# Mutating an antibody against a Varibaculum protein

The target is a pyridoxamine 5'-phosphate oxidase family protein from Varibaculum.

Target sequence: MTIPVPLYRLPEAMACFNSASLITLPYGAHVKVHTVDPILEDGRLVIRNARDSALRNGAANPNVTLIWQSPYPHGWSLVVDGQAWANGPNLMIDYESGILHRPRYHNDGPQWVWQDGERPPQ

Starting antibody Fv, with each chain numbered sequentially: VH: QITLKESGPTLVKPTQTLTLTCTFSGFSLSTSAMAMSWIRQPPGKALEWLASIYGNDIKYNNPSLKSRLTVTKDTSKNQVVLTMTNMDPVDTATYYCARLGFIFEDLFGFDIWGQGTLVTVSS VL: DIQMTQSPSSLSTSVGDRVTITCRASQDISDFLAWYQQKPGKAPKLLIYAADKLYSGVASRFSGSGSGTDFTFTISSLQPEDVATYFCQQDLRLPLTFGQGTKLEIK

Predicted complex (target, then binder):
Amino acid sequence: MTIPVPLYRLPEAMACFNSASLITLPYGAHVKVHTVDPILEDGRLVIRNARDSALRNGAANPNVTLIWQSPYPHGWSLVVDGQAWANGPNLMIDYESGILHRPRYHNDGPQWVWQDGERPPQ
Amino acid sequence: QITLKESGPTLVKPTQTLTLTCTFSGFSLSTSAMAMSWIRQPPGKALEWLASIYGNDIKYNNPSLKSRLTVTKDTSKNQVVLTMTNMDPVDTATYYCARLGFIFEDLFGFDIWGQGTLVTVSS
Amino acid sequence: DIQMTQSPSSLSTSVGDRVTITCRASQDISDFLAWYQQKPGKAPKLLIYAADKLYSGVASRFSGSGSGTDFTFTISSLQPEDVATYFCQQDLRLPLTFGQGTKLEIK
């Protein structure tokens, strides 16, 4: 199941997750993955004090992806694609698209397992 | 059952501050992904989005009214409050609170509306 | 801001007729478009979201289509209870904006 997320709904989606994985694309090598805590600021995603490799990779190839995953099996994932650029020690990410994803064929997984006060009602 | 209800004054004088409360039940805003919004409709005219507030307290105001609008929430009381300063007769409208559809159910748009409250601004 | 323009502004037709209302966005909104029905003195009711998805409990005679800037709302066979004003709304970016409405009446 795939649900598109417009930018103005991103705060709503992000509130249901913890840390994200940032995926950057080094030339001629495996993707690089960093655990990050992006914030949404003035309509833009910001990773403060990003790792040097994330800054270098983002500057060389601005196509980046952020993935937030549920801590529970078969839970929702939030996947965001964006265009990255470095601003000093920070990685800035301009939002291109986002989706909420949960495999439809996995009917054996839990729904939302968070408490009502921590996630939307089911 | 999800319900929303607007409450507040129905008559306001020019320059006064309007305070409207939306009381809701059937869901929580404390840490939820839900967003509540205020929307108004002048008599015989189009709907105008005013403001939204998320469970994590992120807030958006219509830029055309930004300095006049404050939106807050009290999650312990299931309430969202709109404050609008310096009211003018052109602000006469029915004011609605409405919920944005729950994105994790693949639902968009304003899916649940309060009944609305008519606020008249006259001297 | 994204302006939403509806056509026609009013429409009078007969029970059983097919009704078509159009909505144009001033810029590309993909499929982020909703349609509402509003009867006098009542709050709007969501009918269609994401351009073509029928909201739960809404009759199947209502449908929507389009993507990008041009959108169409259709009632396949008009019923007496469908007398209302219909609005489109873009759901892509703030400020969220509504069409001016199309008033539908029965001859």

Every structure and effect here comes from a computer prediction of the interface, not a measurement.

## 1. CDR-H1, H3 and L3

Heavy T31 grazes target R119, heavy L100 rests on target R9, and light L96 meets target Y8. Is heavy T31Y/L100E with light L96H predicted to be beneficial, detrimental or neutral?

Strongly detrimental against the reference, the best design so far, which remains the starting antibody. No reliable pose emerges. Making two contacting leucines polar may be the cost.

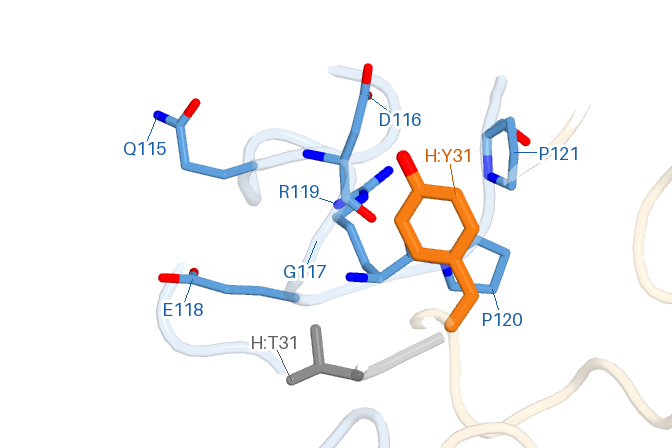
Heavy T31Y overlaid on the reference pose, old side chain gray and new orange, with target E118, R119 and P120 in blue. Each close-up shows one of several predicted models, with close polar atoms joined by dashes; the discussion ignores those that don't recur across predictions.

## 2. CDR-H3 and L3

Heavy F102 lies against target P120, while light D91 and L92 skim target P6 and Y8. Does heavy F102W with light D91M/L92Y make a stronger predicted partner?

No, a much weaker one, with no dependable pose. The larger side chains may crowd the interface.

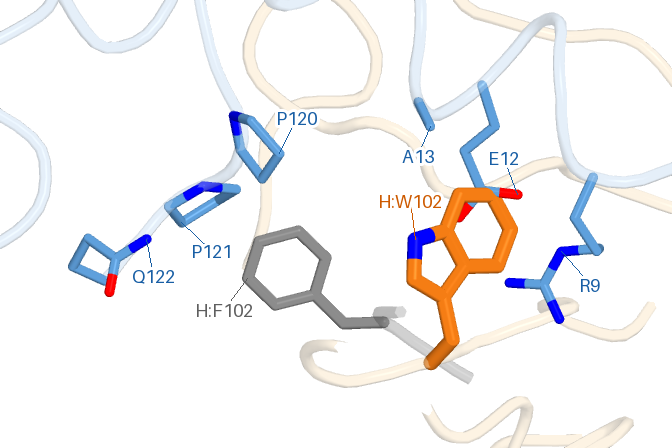
Heavy F102W overlaid on the reference pose near target R9, E12 and P120.

## 3. CDR-H1, H2 and L3

Heavy T31E/N56K with light D91R replaces residues that only brush the target, at R119, P11/A15 and P6/Y8 respectively. Is predicted binding gained or reduced?

Neither; it is about unchanged, and the reference stays. In a different pose, heavy K56 forms a salt bridge with target D116 and light R91 hydrogen-bonds to target Y8. New polar bonds need not bring a net gain.

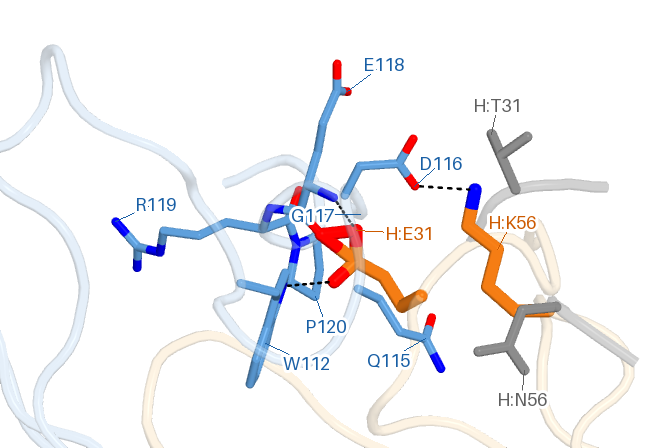
Heavy T31E/N56K near target Q115, D116 and E118, with the reference overlaid on the new pose.

## 4. CDR-H2 and H3

Heavy I58 touches target P11, and heavy F104 nestles among target A13, C16, F17, W76 and L100. Should we expect heavy I58W/F104I to help, harm or do nothing?

It is predicted to harm. The pose shifts: heavy W58 keeps target P11, but heavy I104 moves to target V113 and W114. Isoleucine may fill the original hydrophobic patch less well than a ring.

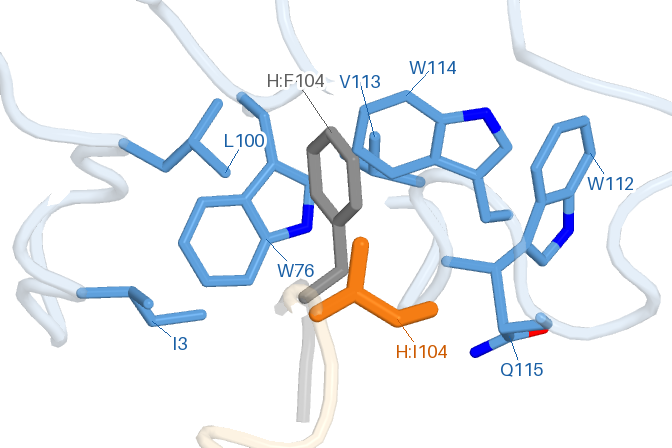
Heavy F104I with target W76, V113 and W114.

## 5. CDR-H1 and H3

Heavy T31 lies just within reach of target R119, and the heavy G101 backbone hydrogen-bonds to target R9. Would heavy T31N/G101W give the target a stronger partner?

No, a far weaker one is predicted, without a trustworthy pose. Tryptophan may not fit where glycine lets the loop approach closely.

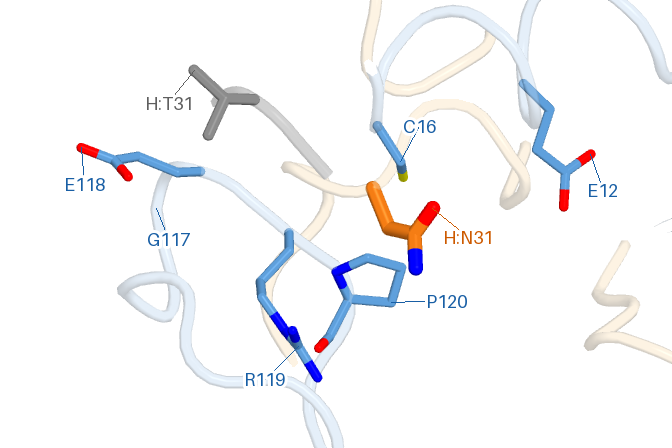
Heavy T31N overlaid on the reference pose near target E118 and R119.

## 6. CDR-H1 and H3

Heavy A35 has no stable contact, whereas heavy I103 sits against target V5, R9, E12 and L100. Does modelled binding rise or fall with heavy A35N/I103D?

It falls sharply, and the antibody cannot be placed reliably. A likely problem is aspartate's charge entering a partly hydrophobic site beside acidic target E12.

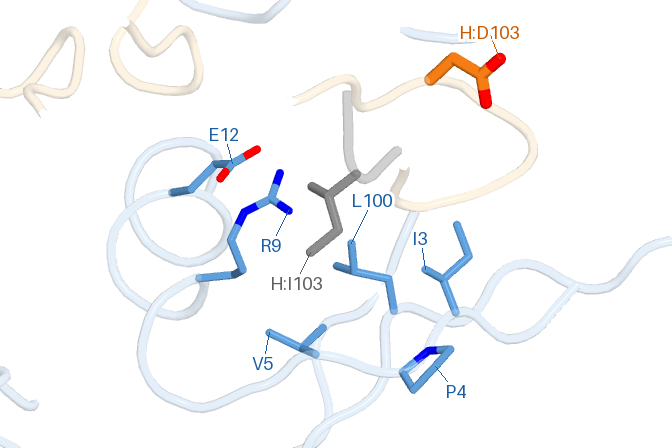
Heavy I103D overlaid on the reference pose among target V5, R9, E12 and L100.

## 7. CDR-H3 and L3

Heavy F108 covers target I3 and P6, and light L94 leans on target Y8. Which label suits heavy F108Y with light L94W: beneficial, detrimental or neutral?

Detrimental, by prediction. Both positions keep their contacts, and heavy Y108 adds a hydrogen bond to the target P4 backbone, so the contacts do not explain the decline.

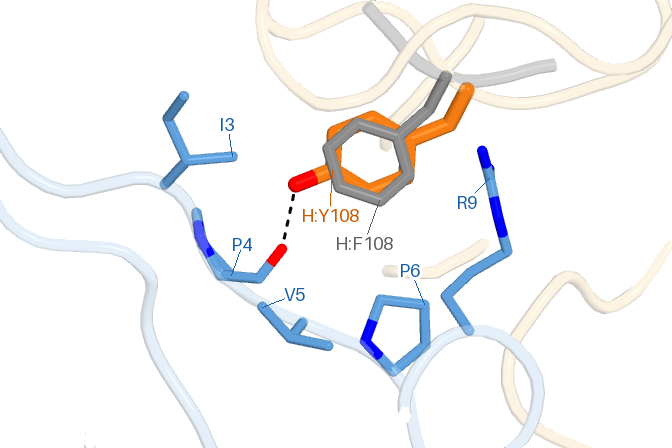
Heavy F108Y with target I3, P4 and P6.

## 8. CDR-H1 and L3

Heavy S32 and light R93 make glancing contact with target R119 and Y8, respectively. Can we expect a stronger partner from heavy S32D with light R93W?

No, the predicted partner is much weaker. Heavy D32 finds no lasting contact, light W93 reaches target L7, and heavy F104 loses target A13. These modest changes leave the large drop unexplained.

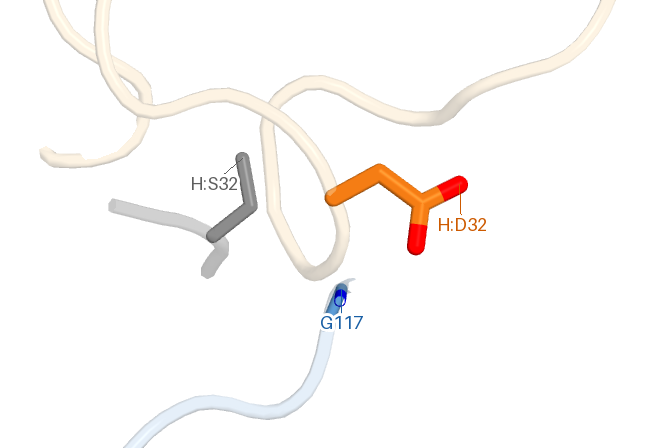
Heavy S32D near target G117, with the reference overlaid on the new pose.

## 9. CDR-H2 and H3

Heavy Y60F/F102S/F104S alters rings that contact target P11, P120 and the W76 patch, respectively. Is computed binding gained or reduced?

Greatly reduced, with no convincing pose. Two small polar serines probably cannot replace the hydrophobic surface of two phenylalanines.

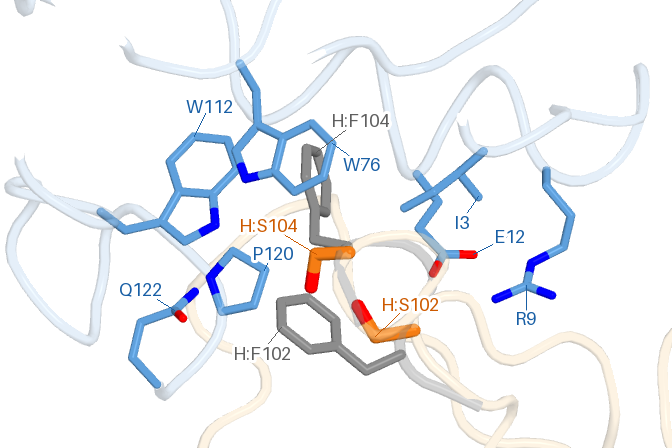
Heavy F102S/F104S overlaid on the reference pose near target W76 and P120.

## 10. CDR-H3

Heavy F102Y/F104I again changes the rings on target P120 and the W76 patch. Would you call its predicted effect helpful, harmful or neutral?

Harmful. Heavy Y102 holds no consistent contact, and heavy I104 retains only target W76. As in variant 4, the patch seems to prefer phenylalanine, though neither variant isolates that mutation.

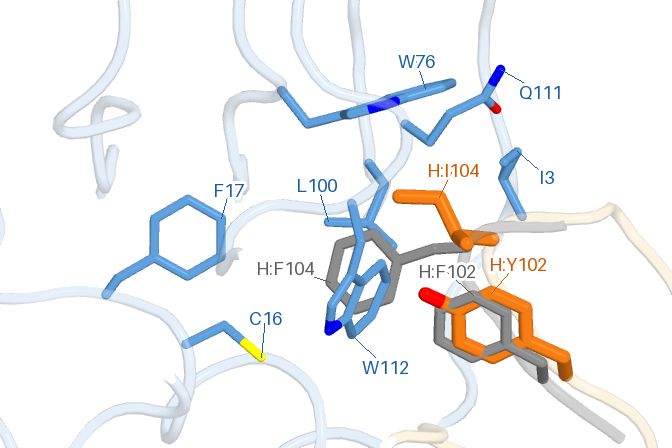
Heavy F102Y/F104I with target C16, W76 and L100.

## 11. CDR-H3 and L3

Heavy F108 rests on target I3 and P6, while light D91 grazes target P6 and Y8. Does heavy F108H with light D91T make a stronger modelled partner?

Yes, and this variant becomes the reference. Heavy H108 keeps target P6 and hydrogen-bonds to target R9 and the P4 backbone. The backbones of light T91 and heavy L107 bond to target Y8 and R9, respectively. Histidine's compact polar ring plausibly suits this site, though removing the aspartate's charge may also contribute.

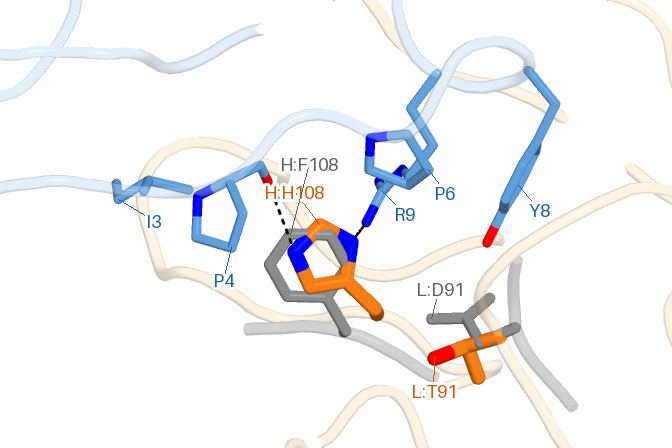
Heavy F108H and light D91T with target P4, P6, Y8 and R9.

## 12. CDR-H3 and L1

Heavy D106 touches target I3, and light F32 lies across target P4 and P6. Does predicted binding grow or shrink with heavy D106L and light F32P?

It shrinks greatly. Heavy L106 still meets target I3, but light P32 loses both target prolines and heavy H108 leaves target P6. Losing the aromatic face against those prolines is the likely cause.

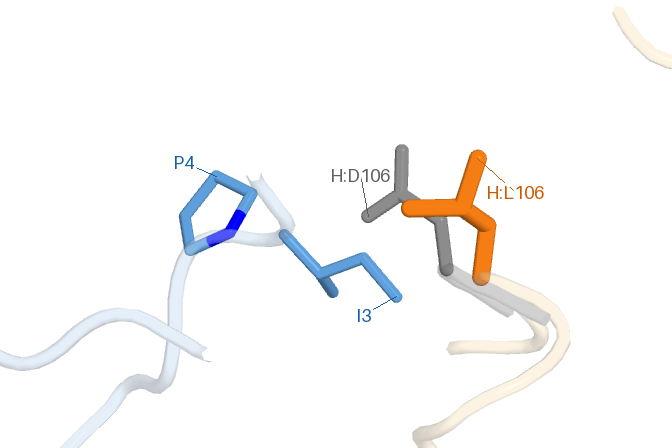
Heavy D106L with target I3 and P4.

## 13. CDR-H1, H2 and H3

Heavy A33 contacts target E12, heavy G55 has no regular partner, and heavy F102 now only skims target R9 and W112. Is heavy A33K/G55S/F102N beneficial, detrimental or neutral?

Beneficial in the prediction, so all three mutations join the reference. Heavy K33 lies against target A15 and C16, while heavy S55 and N102 contact little or nothing. Lysine's long hydrocarbon stem may help cover this target helix, but its share is unknown.

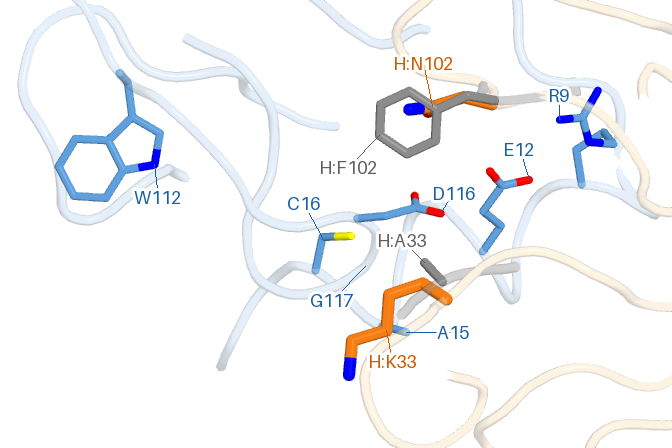
Heavy A33K/F102N with target R9, E12, A15 and C16.

## 14. CDR-H2

Heavy Y54 hydrogen-bonds to the target Y8 backbone and covers target P11 and E12; heavy Y60 also meets P11. Is a stronger partner expected from heavy Y54N/Y60R?

No, the expected partner is far weaker. Heavy N54 bonds to target E12 and heavy R60 keeps target P11, but the pose shifts and heavy K33, N56 and I58 lose contacts. The tyrosines may help seat the whole loop.

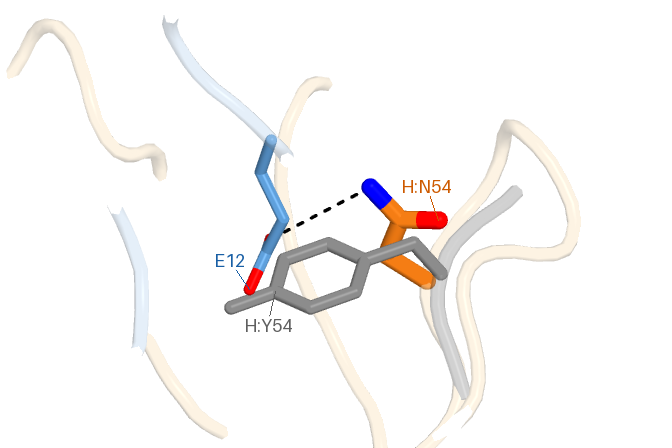
Heavy Y54N beside target E12, with the reference overlaid on the new pose.

## 15. CDR-H1 and H3

Heavy K33G/D106G removes the side chains touching target A15/C16 and I3, respectively. Is modelled binding gained or reduced?

Neither; it stays about level, and the reference stands. Both glycines make only faint contact, but heavy S32 engages target A15 and heavy I103 reaches target V5, perhaps compensating.

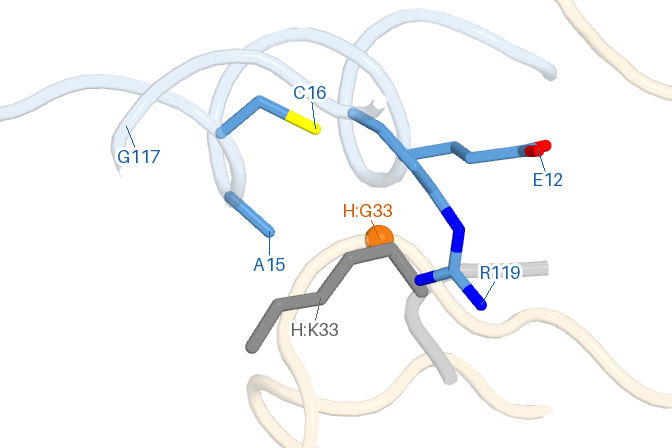
Heavy K33G with target E12, A15 and C16.

## 16. CDR-H3 and L3

Heavy D106 sits against target I3, and light R93 brushes target Y8. Does heavy D106G with light R93K offer a stronger predicted partner?

Yes, and both mutations enter the reference. Neither new residue touches much, but heavy I103 gains target V5, as in variant 15, while heavy F104 loses target P120. Glycine may let the loop settle better, though light K93 could also matter.

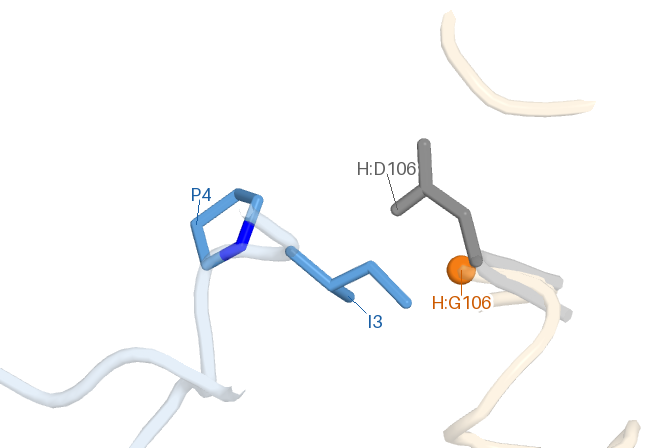
Heavy D106G with target I3 and P4.

## 17. CDR-H3

Heavy F104 contacts target C16, W76 and L100, while heavy H108 touches target P6 and bonds to P4 and R9. Does computed binding rise or fall with heavy F104L/H108M?

It falls. Heavy L104 loses target C16, and heavy M108 touches target P6 and R9 without either hydrogen bond. Either loss could account for the decline.

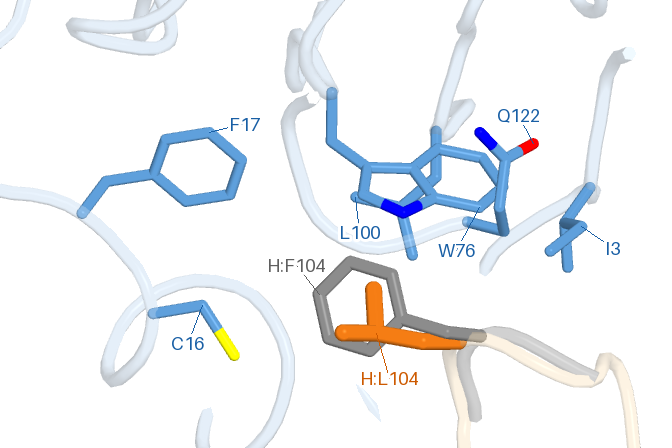
Heavy F104L with target C16, W76 and L100.

## What the target favors

Variant 16 is the best overall, carrying heavy A33K/G55S/F102N/D106G/F108H and light D91T/R93K. It is predicted to bind far better than the start, with a confidently modelled interface.

Final sequence: VH: QITLKESGPTLVKPTQTLTLTCTFSGFSLSTSKMAMSWIRQPPGKALEWLASIYSNDIKYNNPSLKSRLTVTKDTSKNQVVLTMTNMDPVDTATYYCARLGNIFEGLHGFDIWGQGTLVTVSS VL: DIQMTQSPSSLSTSVGDRVTITCRASQDISDFLAWYQQKPGKAPKLLIYAADKLYSGVASRFSGSGSGTDFTFTISSLQPEDVATYFCQQTLKLPLTFGQGTKLEIK

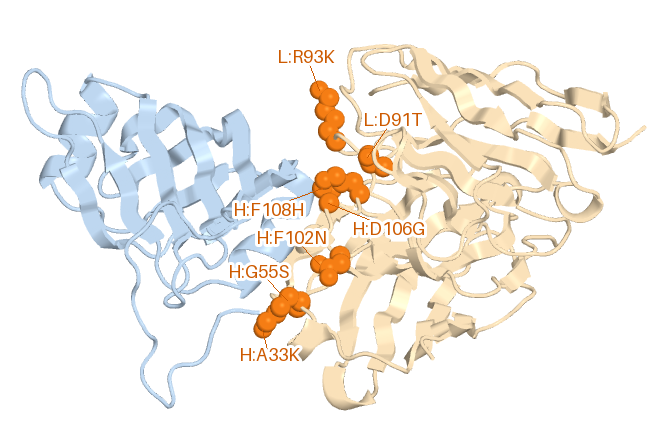
The final complex, target pale blue and antibody pale orange, with mutated side chains as orange spheres.

The predictions favor hydrophobic residues in CDR-H3: heavy I103 against target V5, R9 and L100, and aromatic heavy F104 against target C16, W76 and L100. They favor rings on the target's prolines, with light F32 on P4 and P6 and heavy Y54 and Y60 on P11. Target Y8 takes the leucines at heavy 100 and light 94 and 96, plus a backbone bond from light T91. Target R9 takes hydrogen bonds from heavy H108 and the backbones of heavy G101 and L107.

Because the mutations come in groups, individual preferences remain inferences. The predictions accommodate small residues at heavy 102 and 106, but argue against an acid at heavy 103, bulk at heavy 101, and losing the rings at heavy 54, 60 and 104 or light 32.